# Reading a Toxin's Surface: Guided Problems in Binder Design

The target is a YafO family toxin from a type II toxin-antitoxin system in Vibrio; its sequence is MVQVEVYTEELLLQQLNKSEVNKLAQDFKCFKENASGNILGFNIGNPNFGKDELLTQPPQIRGILSKVHFKPNAPRSEVRRWIQAIQRGTTPTSDHILIYCSGKKNKNAYLIIDLFRPNGHKMMKNFSRLNELKINFADPFRKIF

The starting binder is a minibinder of 68 residues: SESLVAEIDSKLDRLDDLAEEIGLTEPADQVDKIVSKYKKNGETEKALRFIEAMLDIFAEIKEIQKEQ

Modelled complex:
């Protein structure tokens, strides 16, 4: 059984209250613990997370930061698109993007850093911001974990 | 706690009923296994959050099936 530890940065409180951050962390923990597609027809460990990948741009953050798409709550058309992908057994995508990293020594320790929404892909073009997240949050986390 | 276990079991019953209605009994069996694993490990809060997320998704699938 995979033992997953999830930590969260205070940046999340700019968008979420503490209860919402706790729920996000628990959902993410379930997602990582079951990411091998334990649920038939759904190639995800938790239905609130979708496409999940290491970032490659800019080169300074390559292999350090990761993103995962997060289920939107609005508008209804985007919610339907997310659910229809799950129903078809495909990886859902959205423009709500969670930025995180894993530990260096412990690959099952995770830090949820920031949430880029509602235009997450546009926000990810801010390479200076991504580099700040790496330097200020991912690098210190990865020294410890 | 025994109250969280009762809530989890009640929600599993609801999921099984919903799954039968929408034709997803095999995915529901997978959910049962994961929930049982969390319960066996004493991780009742994780079990509850997991089943709640799956109930929400199954309910949304039902609504989409009605539209089709």
């Amino acid at each position: 059984m995979v033992q997953v530890e999830v930590y969260t940065e205070e940046l999340l409180l700019q968008q979420l209250n503490k209860s919402e951050v706790n729920k996000l962390a628990q959902d993410f923990k379930c997602f990582k613990e079951n990411a091998s597609g334990n649920i038939l027809g759904f190639n995800i460990g938790n239905p609130n997370f979708g496409k999940d990948e290491l970032l490659t741009q800019p080169p300074q953050i390559r292999g350090i930061l990761s993103k995962v798409h997060f289920k939107p709550n609005a508008p209804r058309s985007e919610v339907r698109r997310w659910i229809q992908a799950i129903q078809r057994g495909t990886t859902p995508t959205s423009d709500h993007i969670l930025i995180y990293c894993s530990g260096k020594k412990n690959k099952n320790a995770y830090l949820i850093i920031d949430l880029f929404r509602p235009n997450g892909h546009k926000m990810m073009k801010n390479f200076s911001r991504l580099n700040e997240l790496k330097i200020n949050f991912a690098d210190p986390f990865r020294k410890i974990f | 706690s025994e109250s969280l276990v009762a809530e989890i079991d009640s929600k599993l019953d609801r999921l099984d009923d919903l799954a039968e209605e929408i034709g997803l009994t095999e995915p529901a069996d997978q959910v049962d296994k994961i929930v049982s694993k969390y319960k066996k490990n004493g991780e009742t809060e994780k079990a509850l959050r997991f089943i709640e997320a799956m109930l929400d998704i199954f309910a949304e699938i039902k609504e989409i099936q009605k539209e089709q």

The site on the target combines two helical stretches, K23 to N34 and R76 to Q87, with loop residues M1, G37 to N48 and K71. It is chemically mixed. K23, K29, K71, R76 and R80 are positive, D27 and E33 are negative, and I39, F42, I44 and I83 are greasy. No laboratory test stands behind these pages: the structures and the effects on binding are all computed.

The model gives no dependable picture of how the starting binder docks, so its contacts cannot be stated. Each candidate below is compared with the best design so far, which at first is the starting binder.

## Candidate 1: Q30S

Problem: Q30 lies on the binder's helix 2, with unknown contacts. The mutation Q30S swaps a long polar side chain for a short one. What is the predicted binding verdict on Q30S?

Solution: Indifferent: no real change is predicted, and the starting binder remains the best design so far. S30 has no reliable docked position either. Serine keeps the polarity but loses reach, and without a trusted pose the contacts cannot say whether that matters.

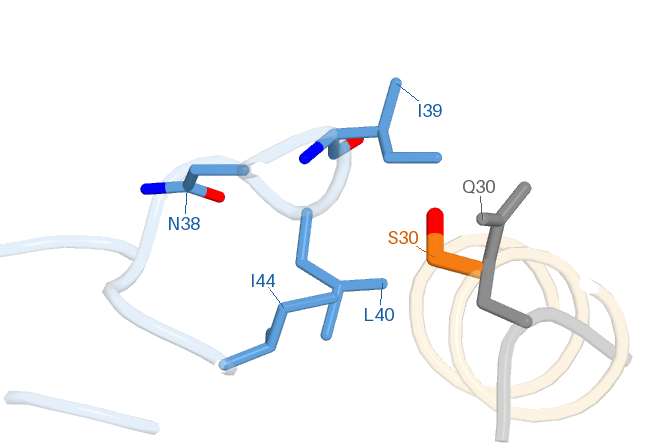
Close-up of Q30S, with the old side chain in gray, the new one in orange and target residues N38, I39, L40 and I44 in blue. The close-ups each come from a single predicted structure, whose polar contacts are dashed; some don't hold up in repeat predictions, and the text doesn't count them.

## Candidate 2: P27I

Problem: P27 sits near the start of the binder's helix 2, and what it touches is unknown. P27I replaces a rigid proline with a larger, greasy isoleucine. True or false: with P27I, the binder is predicted to bind the target less well than the best design so far.

Solution: False; it is predicted to bind just as well, and no better, so the starting binder is kept. I27 brings more greasy surface, but the model still cannot place the binder with confidence, so no contact can be credited or blamed.

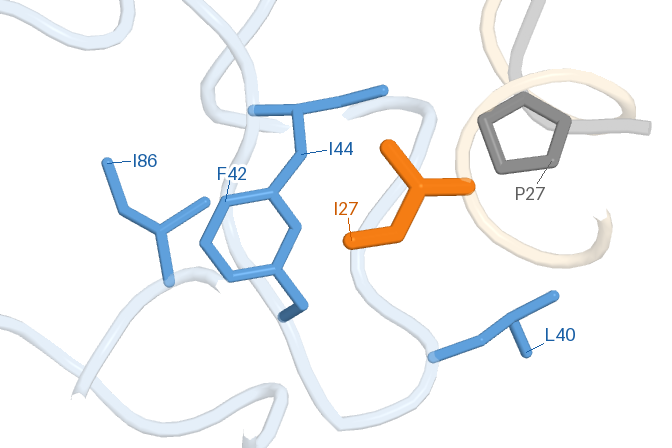
Close-up of P27I, with target residues L40, F42, I44 and I86 drawn.

## Candidate 3: P27G

Problem: The same binder position now goes the other way. P27G removes the side chain almost entirely, and the contacts of P27 are still unknown. Compared with the best design so far, could you kindly tell me whether the P27G version has improved predicted binding?

Solution: No, predicted binding is on a par, and the starting binder stays. G27 has no dependable pose. Large or tiny, the residue at 27 makes no visible difference in this background, which may say more about the uncertain docking than about the position.

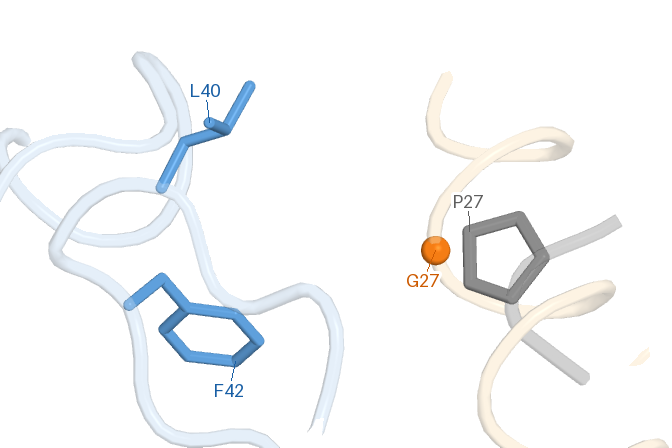
Close-up of P27G, with target residues L40 and F42 drawn.

## Candidate 4: I34M, R49Y and F50E

Problem: Three mutations arrive together. I34M, on the binder's helix 2, trades one greasy side chain for another. On helix 3, R49Y replaces a positive charge with an aromatic ring, and F50E replaces an aromatic ring with a negative charge. None of the old residues has a known contact. Is this trio deleterious to predicted binding?

Solution: No; it is neutral, and the starting binder is kept. M34, Y49 and E50 cannot be placed reliably. Because the three come as a set, effects that cancel out cannot be excluded, and no single mutation can be judged.

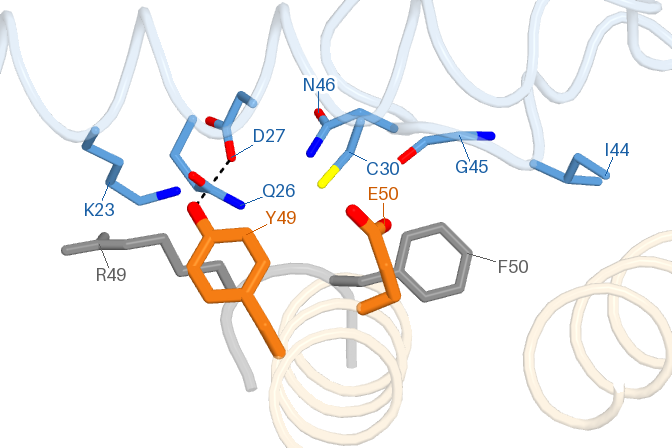
Close-up of R49Y and F50E, with target residues K23, Q26, D27, C30, I44, G45 and N46 drawn.

## Candidate 5: K37N

Problem: K37 is on the binder's helix 2, its partners unknown. K37N removes a positive charge and shortens the side chain while keeping it polar. Would K37N help or hurt the predicted interaction with the target?

Solution: Neither, really. The prediction is level with the starting binder, which carries on unchanged. N37 has no trusted contacts, so the loss of charge has no visible consequence to interpret.

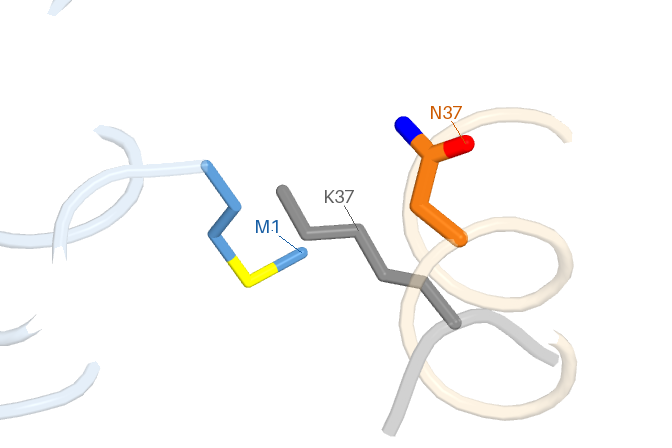
Close-up of K37N, with target residue M1 drawn.

## Candidate 6: E60D

Problem: E60 is on the binder's helix 3, again with unknown contacts. E60D keeps the negative charge but shortens the side chain by one carbon. What is the predicted binding verdict on E60D?

Solution: Indifferent: no real change is predicted, and the starting binder stands. D60 has no dependable pose. The mutation is mild, since the charge survives, so a flat result is unsurprising, though the contacts cannot confirm that reading.

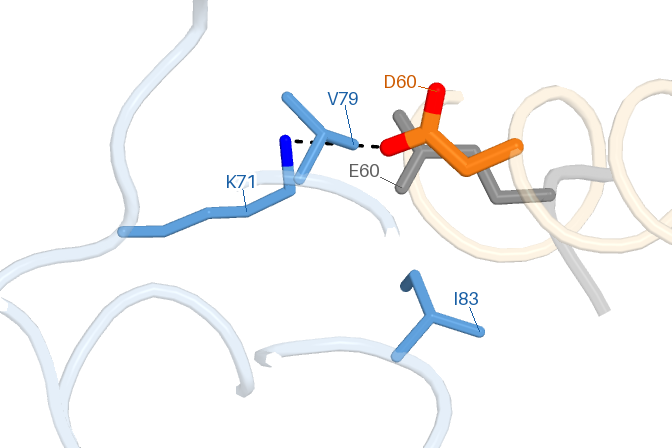
Close-up of E60D, with target residues K71, V79 and I83 drawn.

## Candidate 7: Q65M

Problem: Q65 lies near the end of the binder's helix 3, with no known partner. Q65M exchanges a polar side chain for a greasy one of similar length. True or false: with Q65M, the binder is predicted to bind less well than the best design so far.

Solution: False; predicted binding is just as good, but not better, and the starting binder is retained. M65 cannot be placed with confidence, so nothing shows whether its greasy surface meets the target at all.

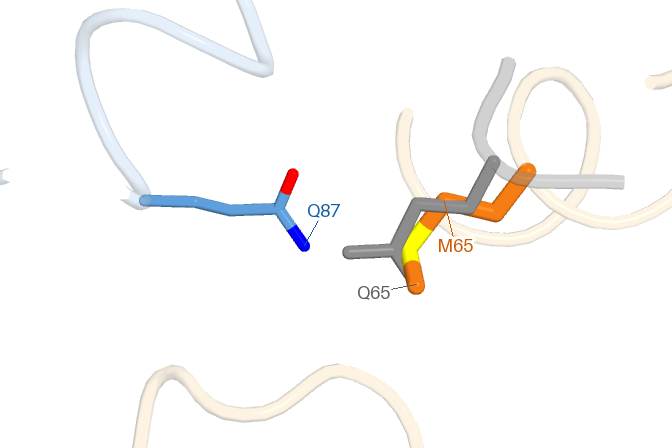
Close-up of Q65M, with the old binder laid onto the new pose and target residue Q87 drawn.

## Candidate 8: Q30K, F50Y and I57T

Problem: Three mutations are made together on the starting binder, whose contacts remain unknown. Q30K puts a positive charge on helix 2. On helix 3, F50Y adds a hydroxyl to an aromatic ring, and I57T replaces a greasy side chain with a smaller, partly polar one. Could you kindly tell me whether this version has improved predicted binding?

Solution: Yes, predicted binding improves by a large margin, and all three mutations carry forward. The binder now has contacts to read. K30 hydrogen-bonds to the backbone of G37 and lies against I39 and I44, Y50 hydrogen-bonds to the backbone of I44 and touches G45, and T57 meets P47. The new polar groups at 30 and 50 probably suit these exposed loop backbones, but the trio shares the credit.

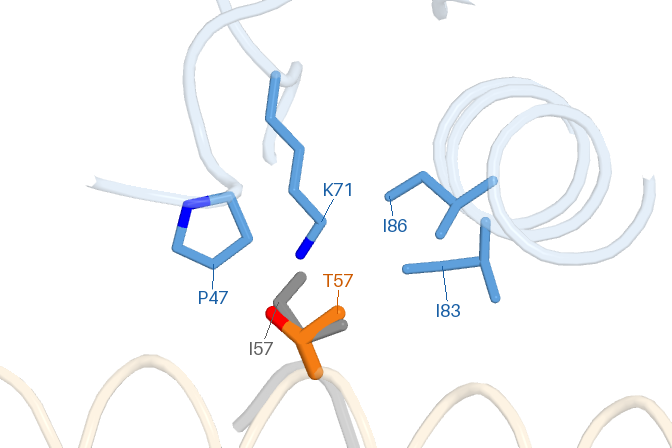
Close-up of I57T, with target residues P47, K71, I83 and I86 drawn.

## Candidate 9: K30H

Problem: K30 on the binder now bonds to the backbone of G37 and rests on I39 and I44. K30H offers a shorter, ring-shaped side chain instead. Is K30H deleterious to predicted binding?

Solution: Yes, deleterious: predicted binding is plainly weaker, so K30 is kept. H30 still rests on I39 and I44 but loses the bond to G37. Nearby, P27 lets go of I39, and both K37 and Y38 let go of M1. Histidine's shorter reach is a likely cause.

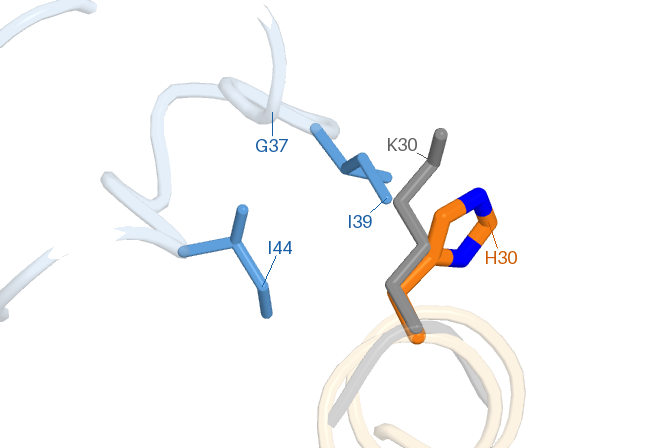
Close-up of K30H, with target residues G37, I39 and I44 drawn.

## Candidate 10: E26L

Problem: E26 opens the binder's helix 2 and only grazes I39 of the target. E26L replaces its negative charge with a greasy side chain. Would E26L help or hurt the predicted interaction?

Solution: Hurt, and severely; E26 stays. L26 finds no lasting partner on the target. Around it, K30 loses I39 and I44, while P27 shifts from I39 to I44. V31 gains I44, and K37 gains a bond to the backbone of E33, without rescuing the prediction. An exposed greasy side chain may be unfavorable here, but the contacts do not fully explain so large a drop.

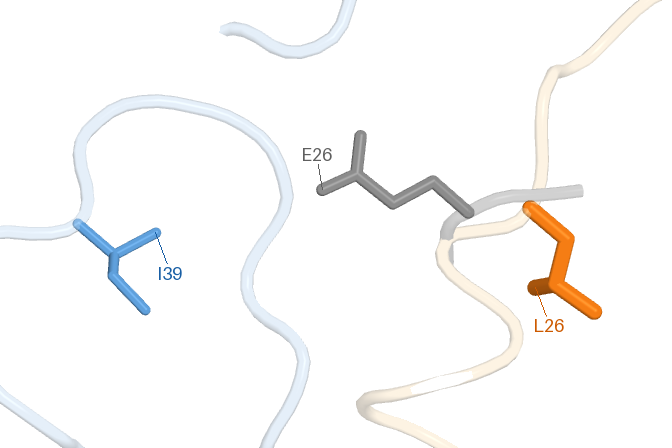
Close-up of E26L, with target residue I39 drawn.

## Candidate 11: E67Q

Problem: E67, near the end of the binder's helix 3, forms salt bridges with R76 and R80 of the target. E67Q keeps the size but removes the charge. What is the predicted binding verdict on E67Q?

Solution: Indifferent: no real change is predicted, and E67 stays in the best design so far. Q67 keeps only a faint touch on R80. Losing two salt bridges might be expected to cost something, and the contacts do not show why it doesn't.

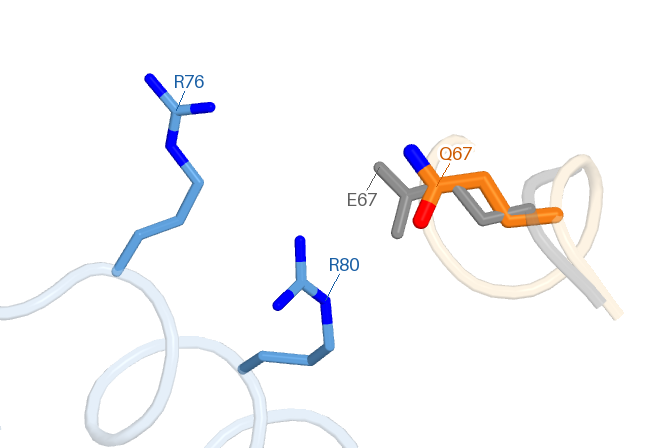
Close-up of E67Q, with target residues R76 and R80 drawn.

## Candidate 12: K46L

Problem: K46 on the binder's helix 3 has mixed company: a salt bridge with E33, contact with C30, and the like charge of K29 close by. K46L makes the position greasy. True or false: with K46L, the binder is predicted to bind less well than the best design so far.

Solution: False; it is predicted to bind better, and K46L carries forward. L46 lies against Q26 and K29. Elsewhere Y38 gains C30 and E43 gains a salt bridge with K29, while R49 loses its bond to Q26 and I61 loses I83. Removing a positive charge from beside K29 probably outweighs losing the bridge to E33.

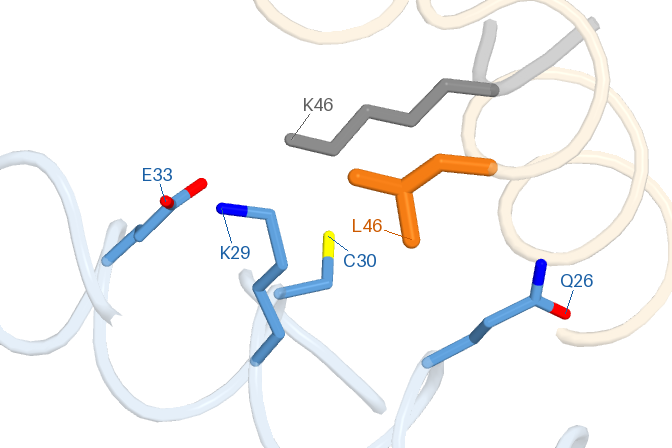
Close-up of K46L, with target residues Q26, K29, C30 and E33 drawn.

## Candidate 13: I64L

Problem: I64 on the binder's helix 3 sits against R80, I83 and Q84 of the target. I64L only rearranges the same number of carbons. Could you kindly tell me whether it has improved predicted binding?

Solution: No, predicted binding is on a par, and I64 stays. L64 meets the same three residues. Equal size and greasiness probably make the two interchangeable here.

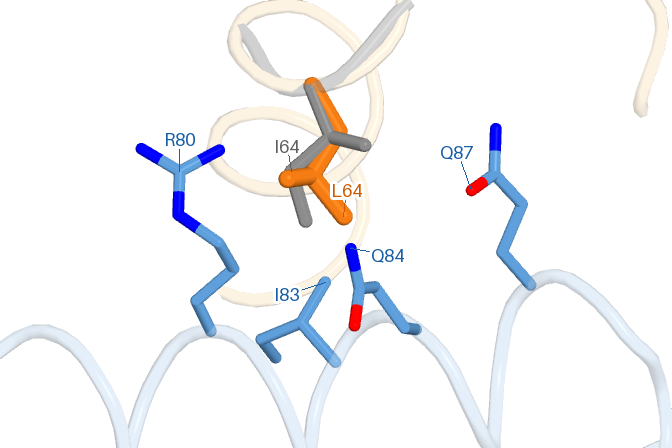
Close-up of I64L, with target residues R80, I83, Q84 and Q87 drawn.

## Candidate 14: L24K

Problem: L24 sits in a binder loop before helix 2 and has no steady contact with the target. L24K gives it a long, charged side chain. Is L24K deleterious to predicted binding?

Solution: No; it is neutral, and L24 is kept. K24 does gain a hydrogen bond to the backbone of Q87, and L46 picks up C30, yet the prediction doesn't move. One likely reason is that a bond made by a long, flexible side chain at an exposed spot adds little.

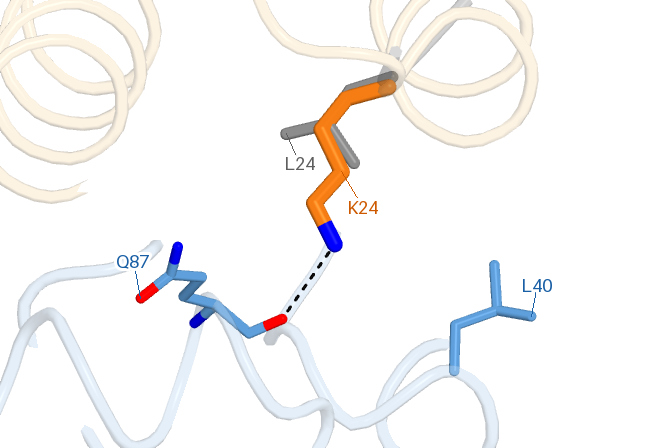
Close-up of L24K, with target residues L40 and Q87 drawn.

## Candidate 15: P27F, K37Y and M54Y

Problem: Three binder positions turn aromatic at once. On helix 2, P27 touches I39 and L40, while K37 touches M1 and bonds to N34. On helix 3, M54 touches I44 and P47. Would P27F, K37Y and M54Y together help or hurt the predicted interaction?

Solution: Neither, really; the best design so far is unchanged. F27 moves to I44 and I86, Y37 keeps M1 but loses N34, and Y54 keeps both partners and adds a bond to the backbone of I44. I61 gains I83, while E43 loses its salt bridge with K29. Gains and losses may offset each other, but the set cannot be untangled.

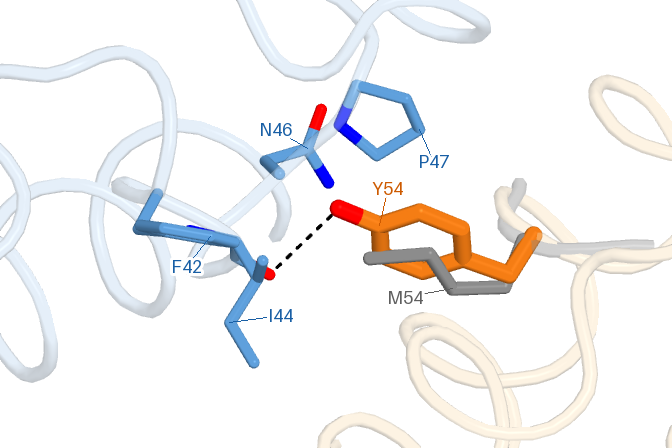
Close-up of M54Y, with target residues F42, I44, N46 and P47 drawn.

## Candidate 16: M54V

Problem: M54 on the binder's helix 3 lies against I44 and P47. M54V keeps the position greasy but makes it shorter and more compact. What is the predicted binding verdict on M54V?

Solution: Favorable: stronger binding is predicted, and M54V carries forward. V54 keeps P47 and gives up I44. Elsewhere P27 trades L40 for F42, K30 bonds to the backbone of G37, and L46 trades Q26 for C30, while R49 loses D27 as a packing partner. A smaller side chain may let its neighbors settle better, though the contacts only hint at this.

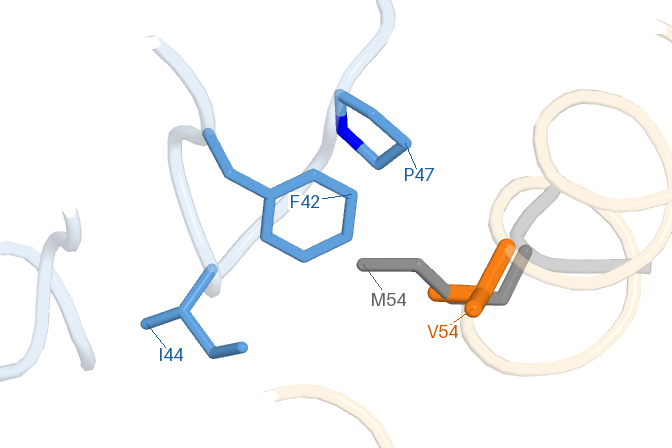
Close-up of M54V, with target residues F42, I44 and P47 drawn.

## The design that emerges

The best design overall is the starting binder with Q30K, F50Y, I57T, K46L and M54V, and its predicted binding is far stronger than the start's: SESLVAEIDSKLDRLDDLAEEIGLTEPADKVDKIVSKYKKNGETELALRYIEAVLDTFAEIKEIQKEQ

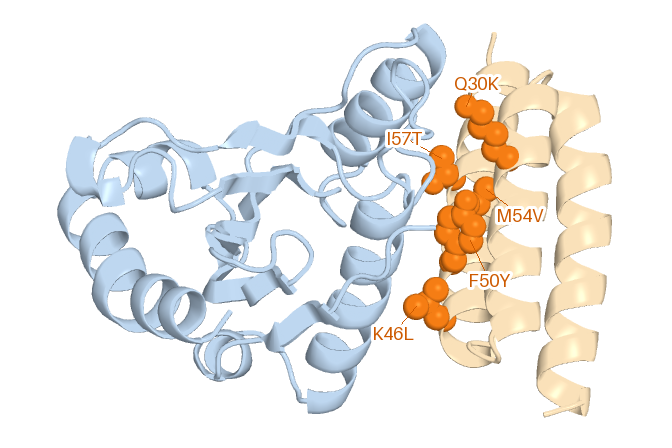
The whole final complex, with the target in pale blue, the binder in pale orange and the side chains that differ from the start as orange spheres.

## What this target wants from a binder

The predictions favor a binder that lays two helices across the site and matches its mixed chemistry patch by patch. Around the target's G37 to P47 loop, they favor side chains that can bond to exposed backbone while resting on greasy neighbors. K30 does this at G37, and histidine there is predicted to be worse. Y50 does it at I44, though its benefit is seen only together with Q30K and I57T. Facing P47, a compact V54 is favored over methionine, and T57 sits nearby with its own share unproven.

Beside K29, position 46 is better greasy than positive, while E43 supplies a negative partner for that lysine. Further along helix 3, I61 and I64 cover I83, and leucine serves as well as isoleucine at 64. E60 pairs with K71, and E67 with R76 and R80, but neutralizing E67 costs nothing noticeable, so a salt bridge in the model is no proof of importance.

The clearest things to avoid are a greasy residue at 26, which brings the steepest predicted loss, and a positive charge next to K29. The flat results at 27 and 37 deserve caution: they come either from a binder with no dependable pose or from mutations made in a group, so they don't show that those positions are free to change.